The site on this putative adenylate kinase from Euryarchaeota poses a mixed chemical problem: leucines and valines lie among aspartates and glutamates, mostly on helices. A binder has to cover the greasy surface while leaving the neighboring charges either in water or with a polar partner.

Target sequence: MMIALSGTPGTGKTSVARELQKRGVPVTYATDTVGPYRIGEDPDRDTDIIDDERWVSEFTPVNGIVEGHLTHLLPADRIIILRCHPSILKDRLKKRGYSEVKIQENIEAEILDVTLAEAFDIHDEEKLYEIDTTHMDIAECADKIEEIIRGTAQPSIGIVDWLISCGDML

Starting nanobody (VHH): EVQLVESGGGLVQPGRSLTLSCAASGFISSNDTFGWYRQAPGKQRELVAAIKIKNTFYADSVKGRFTISRDNAKNSIYLQMNSLRPEDTALYYCARWTVDFDSPKRVWGQGTQVTVSS

Computed backbone of the complex, before any changes:
């Protein structure tokens, strides 16, 4: 069984994935798999350009969690999307040293539900699980993910509406 | 790679209407998120309207006057602009939201000029 753990940068994916790994859950980090797919650099965003379509199409299914913010495009059995309040996300991204342009892009994507929309395009609604991490610690989030792994959690989408509460940040 | 081409800009009198079009090349999904942004001289680019499958956003300055819509058969997004004001004068950009491996990003068109003047 492969389970995708996705969400915009700053929603807590990596921290939660490390906690799950400590609990004995198999975890694959997408960043460890992209080397063969690197096709260039984007100097404006200080990042590598990855052949995303090839990575998705060639990804060999693994057992356990696959962590990364593009993993919602994989043919996983369950898709977990971490969400975070845009103001909290903004503070976290500032601490990571993101430029103002990159911060605004991530904030807008979280408010406009971009990751969920992409997942919804590919996967049946019954495979989708949103988790709002805004006021949730790592252990608590890992507990909820383990319920999803066991199949005891209900599918859930539409649990936040940042456009209503944070539209002024657009 | 998807490319966006805006059209429909021009010079119009205050109170009139104008329809902007954004044609996308390549495949787009009916769930893709699009936005219309504008940049007035000396100002920062601002989002004025956005659309996804079940929801829309409008900036306060354009609510009730502008309408964003999607025509999936034509691979196109539109901005209907009614009751135009001189303050709406700007270069208007279409943008598509996508997620690449590193982070979400906006893909921009080249823009179309709207000038509202007597």
């Amino acid at each position: 069984m492969m389970i995708a753990l996705s969400g915009t940068p700053g929603t807590g994916k990596t921290s939660v994935a490390r906690e799950l790994q400590k609990r004995g859950v198999p975890v694959t980090y997408a960043t460890d798999t992209v080397g063969p797919y690197r096709i260039g650099e984007d100097p404006d965003r200080d990042t590598d350009i990855i052949d995303d379509e090839r990575w998705v199409s060639e990804f060999t299914p693994v057992n356990g969690i696959v962590e990364g913010h593009l993993t919602h495009l994989l043919p996983a059995d369950r898709i977990i999307i971490l969400r975070c309040h845009p103001s909290i996300l903004k503070d976290r991204l500032k601490k990571r040293g993101y430029s103002e342009v990159k911060i605004q892009e991530n904030i807008e994507a979280e408010i406009l539900d971009v990751t969920l929309a992409e997942a919804f395009d590919i996967h049946d609604e019954e495979k989708l699980y949103e988790i709002d991490t805004t006021h949730m610690d790592i252990a608590e989030c890992a507990d909820k993910i383990e319920e999803i792994i066991r199949g005891t959690a209900q599918p859930s989408i539409g649990i936040v509406d940042w456009l209503i509460s944070c539209g002024d940040m657009l | 790679e998807v490319q966006l081409v805006e059209s429909g800009g021009g010079l119009v009198q205050p109170g009139r209407s104008l329809t902007l079009s954004c044609a996308a090349s390549g495949f787009i999904s009916s769930n893709d998120t699009f936005g219309w942004y504008r940049q007035a001289p000396g100002k920062q680019r601002e989002l004025v309207a956005a659309i996804k499958i079940k929801n829309t956003f409008y900036a306060d300055s354009v609510k009730g006057r502008f309408t964003i819509s999607r025509d999936n058969a034509k691979n196109s997004i539109y901005l209907q602009m009614n009751s135009l004001r001189p303050e709406d004068t700007a270069l208007y950009y279409c943008a598509r939201w996508t997620v690449d491996f590193d982070s979400p990003k906006r893909v921009w068109g080249q823009g179309t000029q709207v000038t509202v003047s007597s």

Read every effect on binding as a prediction, since both structures and outcomes are computed rather than measured. Numbering runs sequentially along each chain, without an antibody scheme. Substitutions are always in the binder, and each mutant is built on the current lead, the best design so far.

## Mutant 1: positions 98 and 99

For Thr98→Val + Val99→Ile in CDR3, predicted affinity rises over the starting design. Val99 lies against target His69, Leu70, His72 and Glu118. Isoleucine, a carbon larger, keeps the backbone hydrogen bond to Glu118 and trades the histidines for target Val114 and Thr115. Position 98 only grazes the target with either side chain, so better filling at 99 is the likelier cause, though untested alone. Both substitutions are carried forward.

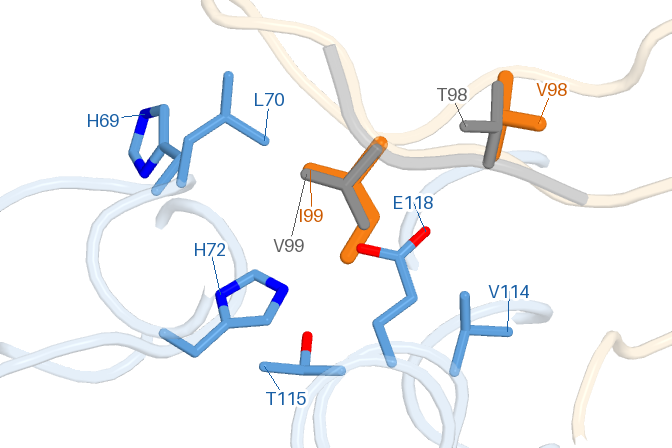
Val99→Ile + Thr98→Val near target Leu70, Val114, Thr115 and Glu118, with old side chains gray, new ones orange and target residues blue. Throughout, dashed lines are the polar contacts of just the one model drawn; the text follows the consensus of the predictions, so the two can differ.

## Mutant 2: positions 53 and 57

The CDR2 pair Ile53→Phe + Phe57→Tyr is predicted to underperform the current lead. Ile53 rests on target Ala117 and Phe120, whereas phenylalanine leaves Ala117 for Leu116. Tyr57 keeps target Leu163 and Leu170 and adds Gly167. A rigid ring at 53 may fit this helix less comfortably, but the contacts show no clear fault. The pair is dropped.

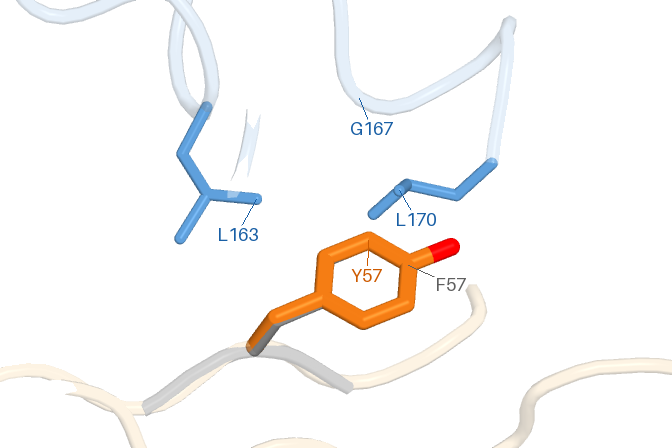
Phe57→Tyr beside target Leu163, Gly167 and Leu170.

## Mutant 3: positions 55 and 103

Applied to the current lead, Asn55→Asp + Ser103→Gly is predicted to benefit binding. In CDR2, Asp55 settles onto target Leu163, which asparagine only brushes, despite nearing the like charge of target Asp161. In CDR3, neither Ser103 nor glycine makes much contact, but glycine permits more backbone conformations. That freedom may help the loop seat itself: binder Ile99 gains target His72 and binder Phe101 regains target Trp55, although hydrogen bonds from binder Trp97 and Asp102 are lost. This mutant becomes the current lead.

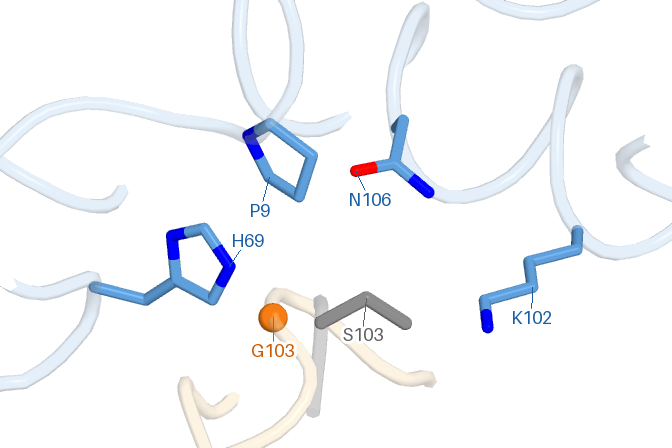
Ser103→Gly near target Pro9, His69, Lys102 and Asn106.

## Mutant 4: positions 50 and 57

With Ala50→Val + Phe57→Met in CDR2, predicted binding stays about where it was. Valine meets target Leu112 just as alanine does, while methionine keeps target Leu163 and exchanges Leu170 for Gly167. Both positions remain nonpolar against a nonpolar surface, which may explain the tolerance. The current lead stays.

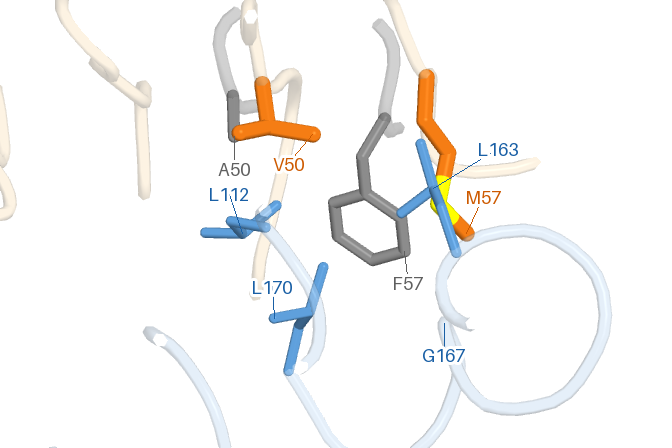
Phe57→Met + Ala50→Val with target Leu112, Leu163, Gly167 and Leu170.

## Mutant 5: positions 57, 102 and 105

The modeled complex suggests that Phe57→Tyr + Asp102→Glu + Lys105→Glu leaves binding essentially unchanged. Tyrosine covers the same target leucines as phenylalanine. In CDR3, Glu102 still touches target Thr47 but lacks aspartate's hydrogen bond to it and salt bridge to target Lys102. Glu105 lies against target Arg45, which lysine only skims, and this more suitable charge may offset the loss. None is kept.

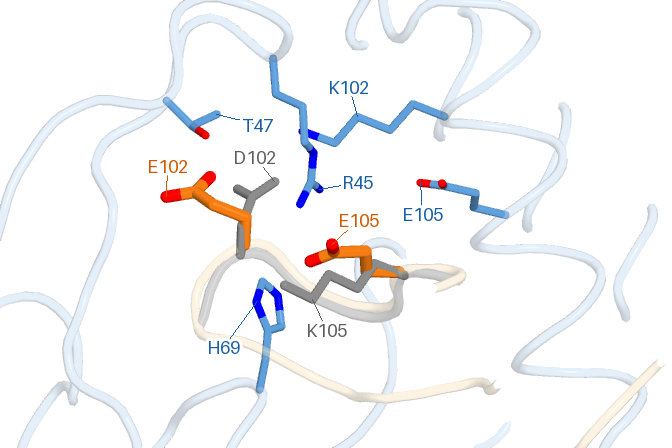
Asp102→Glu + Lys105→Glu near target Arg45, Thr47 and Lys102.

## Mutant 6: positions 99 and 101

The Ile99→His + Phe101→Arg form is expected to grip the target about as tightly as the current lead. Phe101 occupies a hydrophobic pocket formed by target Ala30, Val34, Ile50, Trp55 and Leu70, of which arginine retains only Ile50. His99 preserves most of isoleucine's packing and adds hydrogen bonds to target Thr115 and Glu118. A gain at 99 could therefore be hiding a loss at 101. The pair is set aside.

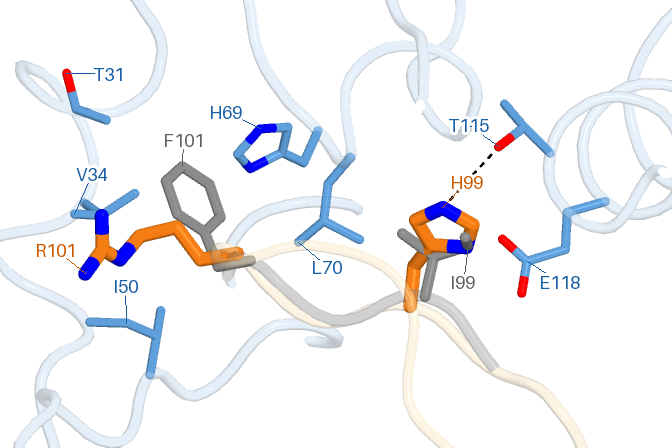
Ile99→His + Phe101→Arg with target Val34, Ile50, Leu70, Thr115 and Glu118.

## Mutant 7: positions 33, 97 and 99

For Thr33→Phe + Trp97→Val + Ile99→Arg, predicted affinity falls far below that of the current lead. Trp97 in CDR3 spans target Glu108, Ala109, Leu112 and Val114, but the small valine reaches only Val114. In CDR1, Phe33 keeps target Leu112 and loses Val114. Arg99 forms a salt bridge with target Glu118 while giving up the backbone hydrogen bond and much of the packing. The combined loss of nonpolar contact probably outweighs the new charge pair, and the mutant is discarded.

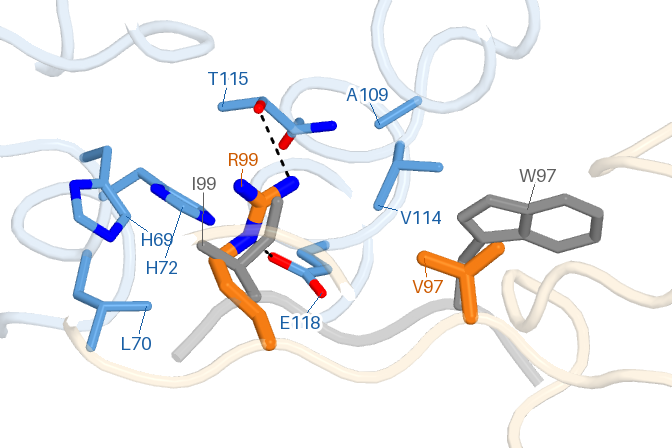
Ile99→Arg + Trp97→Val among target Leu70, Ala109, Val114 and Glu118.

## Mutant 8: positions 31 and 55

Asn31→Val + Asp55→Arg is computed to trail the current lead. In CDR1, valine cannot reproduce Asn31's hydrogen bond to target Asp121, and it also loses target Ala117. Arg55 stays on target Leu163 and turns the repulsion with target Asp161 into a salt bridge. An exposed charge pair often earns little because water competes for both partners, so it may not repay the loss at 31. Neither is retained.

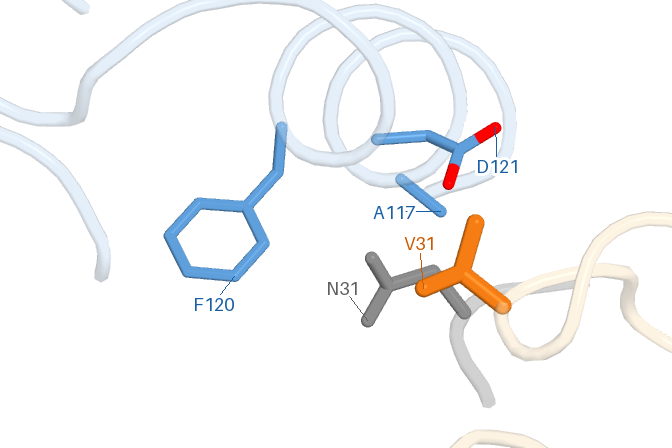
Asn31→Val beside target Ala117, Phe120 and Asp121.

## Mutant 9: positions 55 and 99

Asp55→Phe + Ile99→Val is predicted to be detrimental to binding. Phenylalanine removes the like charge near target Asp161 but, for all its size, hardly reaches target Leu163. Returning to valine at 99 gives up target His69 and Val114, and binder Phe101 loses target Leu70. Thinner packing in both loops is a plausible cause, so the current lead keeps Asp55 and Ile99.

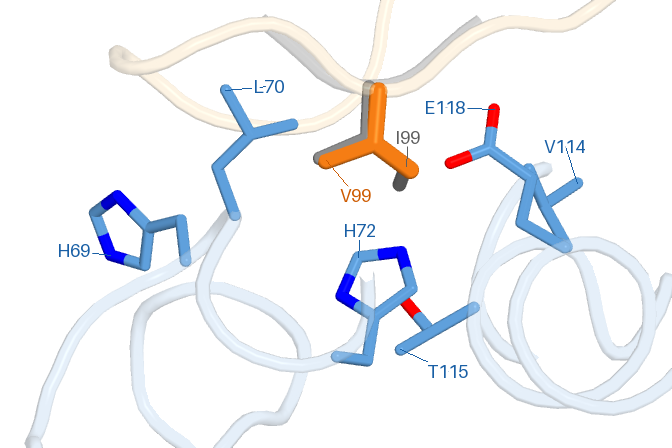
Ile99→Val with target His69, Leu70, His72, Val114 and Glu118.

## Mutant 10: positions 29 and 57

When it comes to Ser29→Leu + Phe57→Tyr, modeled binding holds about level. Leu29 in CDR1 touches target Asp121 without serine's hydrogen bond, but binder Ser30 and the backbone of Asn31 supply new ones. Tyr57 again covers target Leu163 and Leu170. Its repeated tolerance suggests that Phe53 is the greater liability in mutant 2. The current lead is unchanged.

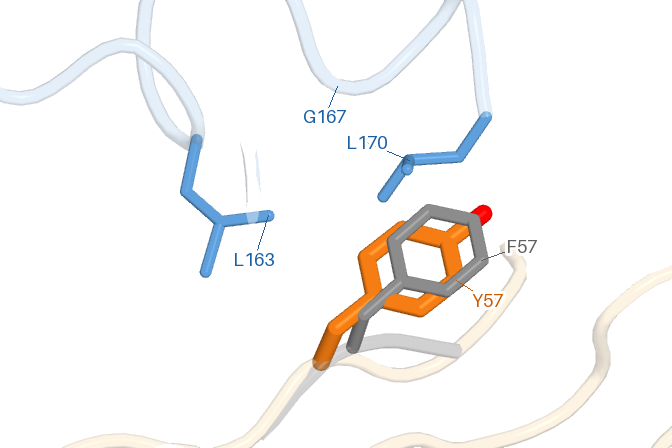
Phe57→Tyr alongside target Leu163, Gly167 and Leu170.

## Mutant 11: positions 100 and 101

Modeling suggests that Asp100→Gly + Phe101→Val neither tightens nor loosens binding appreciably. Position 100 remains at the fringe of the interface. Valine loses the ring's contacts with target Ala30 and Trp55, keeps Val34, Ile50 and Leu70, and adds a backbone hydrogen bond to target His69. The pocket apparently does not demand an aromatic residue. Neither substitution is adopted.

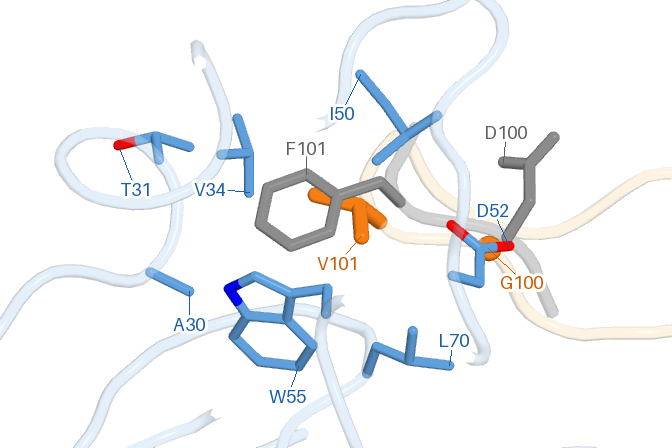
Phe101→Val + Asp100→Gly with target Val34, Ile50, Asp52, Trp55 and Leu70.

## Mutant 12: positions 102 and 106

The Asp102→Ser + Arg106→Ile form is predicted to hold the target about as firmly as the current lead. Both CDR3 positions stay in contact, but serine gives up the bonds to target Thr47 and Lys102, and isoleucine forfeits the salt bridges to target Glu105 and Glu108. These charge pairs may be worth little once the cost of shedding water is paid. The current lead stands.

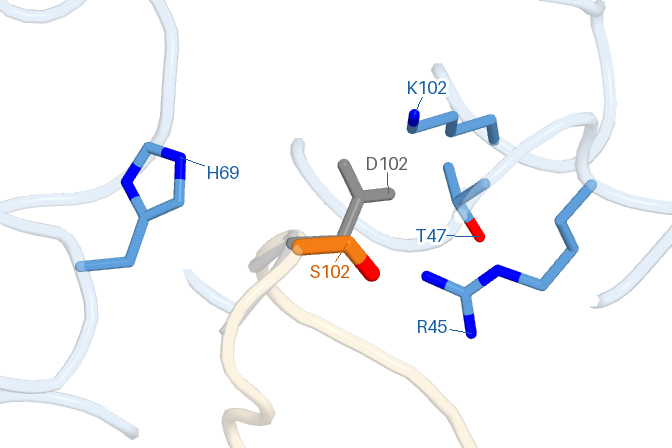
Asp102→Ser near target Arg45, Thr47, His69 and Lys102.

## Mutant 13: positions 29 and 101

For Ser29→Gly + Phe101→Leu, computed affinity stays roughly level. Binder Ser30 and Asn31 again make up for the lost hydrogen bond to target Asp121. Leucine loses target Ala30 but still reaches Val34, Ile50, Trp55 and Leu70, apparently an adequate hydrophobic stand-in for the ring. The pair is not carried forward.

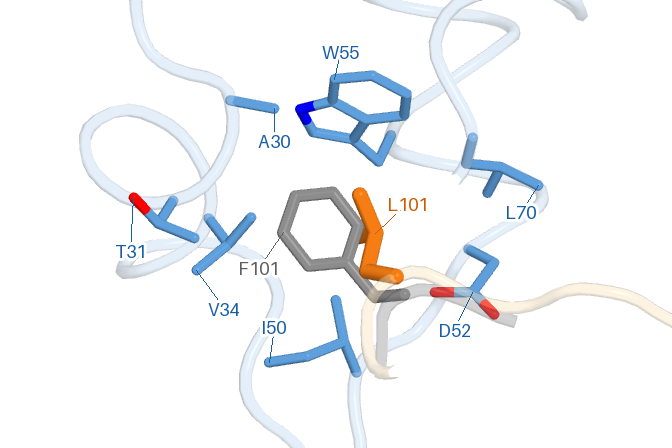
Phe101→Leu among target Ala30, Val34, Ile50, Trp55 and Leu70.

## Mutant 14: positions 53 and 104

Set against the current lead, Ile53→Thr + Pro104→Asn is predicted to fall short. The smaller, polar Thr53 loses target Ala117 and Phe120 and finds no lasting replacement. In CDR3, Asn104 hydrogen-bonds to target Asn106 but abandons proline's contacts with target Thr8 and Pro9. Binder Ile99 also loses its backbone bond to target Glu118. The uncovered patch at 53 is a reasonable suspect, though either substitution could contribute, and both are dropped.

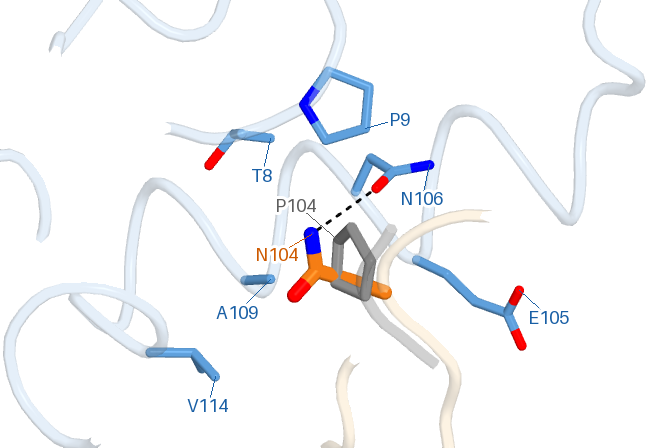
Pro104→Asn near target Thr8, Pro9, Asn106 and Ala109.

## Mutant 15: positions 33, 100 and 104

Applied together, Thr33→Val + Asp100→Thr + Pro104→Ala are predicted to improve binding. Valine matches threonine's shape but offers a methyl in place of a hydroxyl to target Leu112 and Val114. Thr100 remains peripheral while removing a negative charge near target Asp52. Ala104 packs less widely than proline, but its backbone hydrogen-bonds to target Asn106. Binder Trp97, Phe101 and Gly103 also gain hydrogen bonds. Any of the substitutions could contribute, and all pass into the current lead.

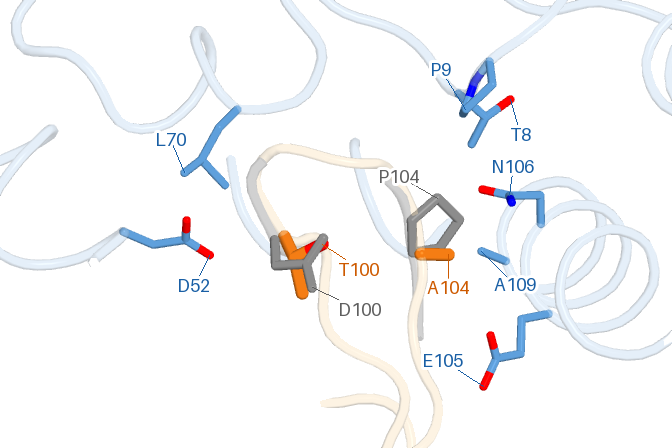
Pro104→Ala + Asp100→Thr with target Pro9, Asp52, Leu70 and Asn106.

## Mutant 16: positions 33 and 99

With Val33→Pro + Ile99→Met, expected binding remains much the same. Proline keeps target Leu112 but loses Val114. Methionine leaves target His69 and Leu70 while retaining His72, Val114 and the backbone bond to Glu118. Enough packing seems to survive, perhaps helped by a new salt bridge from binder Lys52 to target Asp161. The current lead is retained.

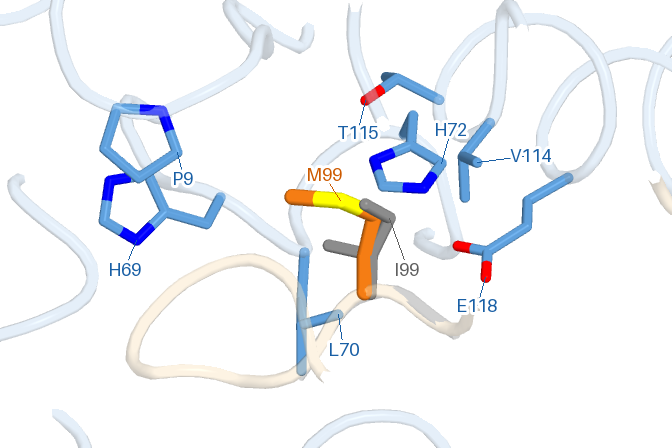
Ile99→Met among target His69, Leu70, His72, Val114 and Glu118.

## Mutant 17: positions 33 and 97

The modeled complex suggests that Val33→Pro + Trp97→Glu loosens binding. Tryptophan covers target Leu112 and Val114 and donates a hydrogen bond to target Glu108. Glutamate does neither and puts a negative charge beside that same acid. Since Pro33 keeps valine's contacts here and is tolerated in mutant 16, position 97 is the likelier cause. The mutant is discarded.

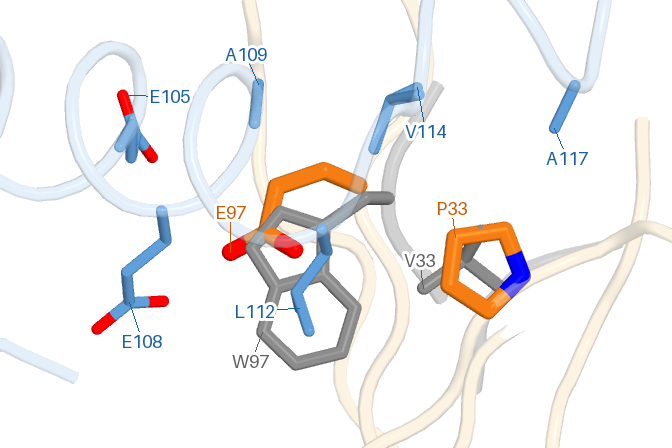
Trp97→Glu + Val33→Pro with target Glu108, Ala109, Leu112 and Val114.

## What this target wants

The best design overall is mutant 15, predicted to bind far better than the start, with a confidently modeled interface. It carries Thr33→Val + Asn55→Asp + Thr98→Val + Val99→Ile + Asp100→Thr + Ser103→Gly + Pro104→Ala.

Final sequence: EVQLVESGGGLVQPGRSLTLSCAASGFISSNDVFGWYRQAPGKQRELVAAIKIKDTFYADSVKGRFTISRDNAKNSIYLQMNSLRPEDTALYYCARWVITFDGAKRVWGQGTQVTVSS

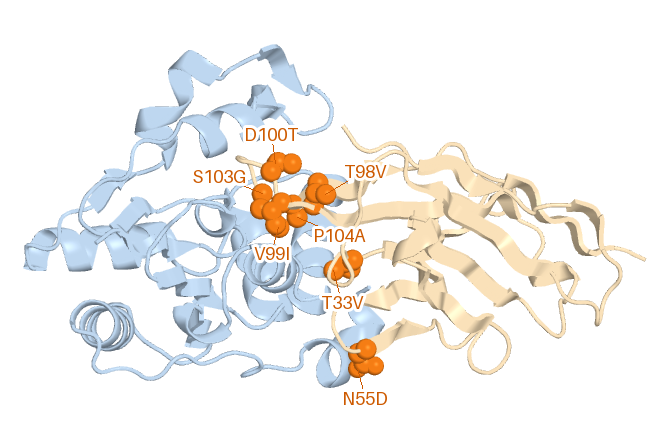
The whole final complex, with the target pale blue, the binder pale orange and side chains that differ from the start as orange spheres.

The predictions favor a binder that closely covers the target from Glu108 to Asp121, although every substitution comes with others, so individual roles are inferred. The interface appears to rest on tryptophan at binder position 97, a compact nonpolar residue at 33, isoleucine at 53 and a hydrogen-bond donor at 31. Position 99 does best when it reaches target Val114 and keeps its backbone bond to target Glu118, as isoleucine, methionine and histidine do.

The models also favor keeping binder Asp55, a neutral residue at 100 and small residues at 103 and 104, while allowing considerable freedom at 29, 57, 101, 102 and 106. They argue against a small or acidic residue at 97, an aromatic or small polar one at 53, and giving up close packing or a hydrogen bond to gain a salt bridge.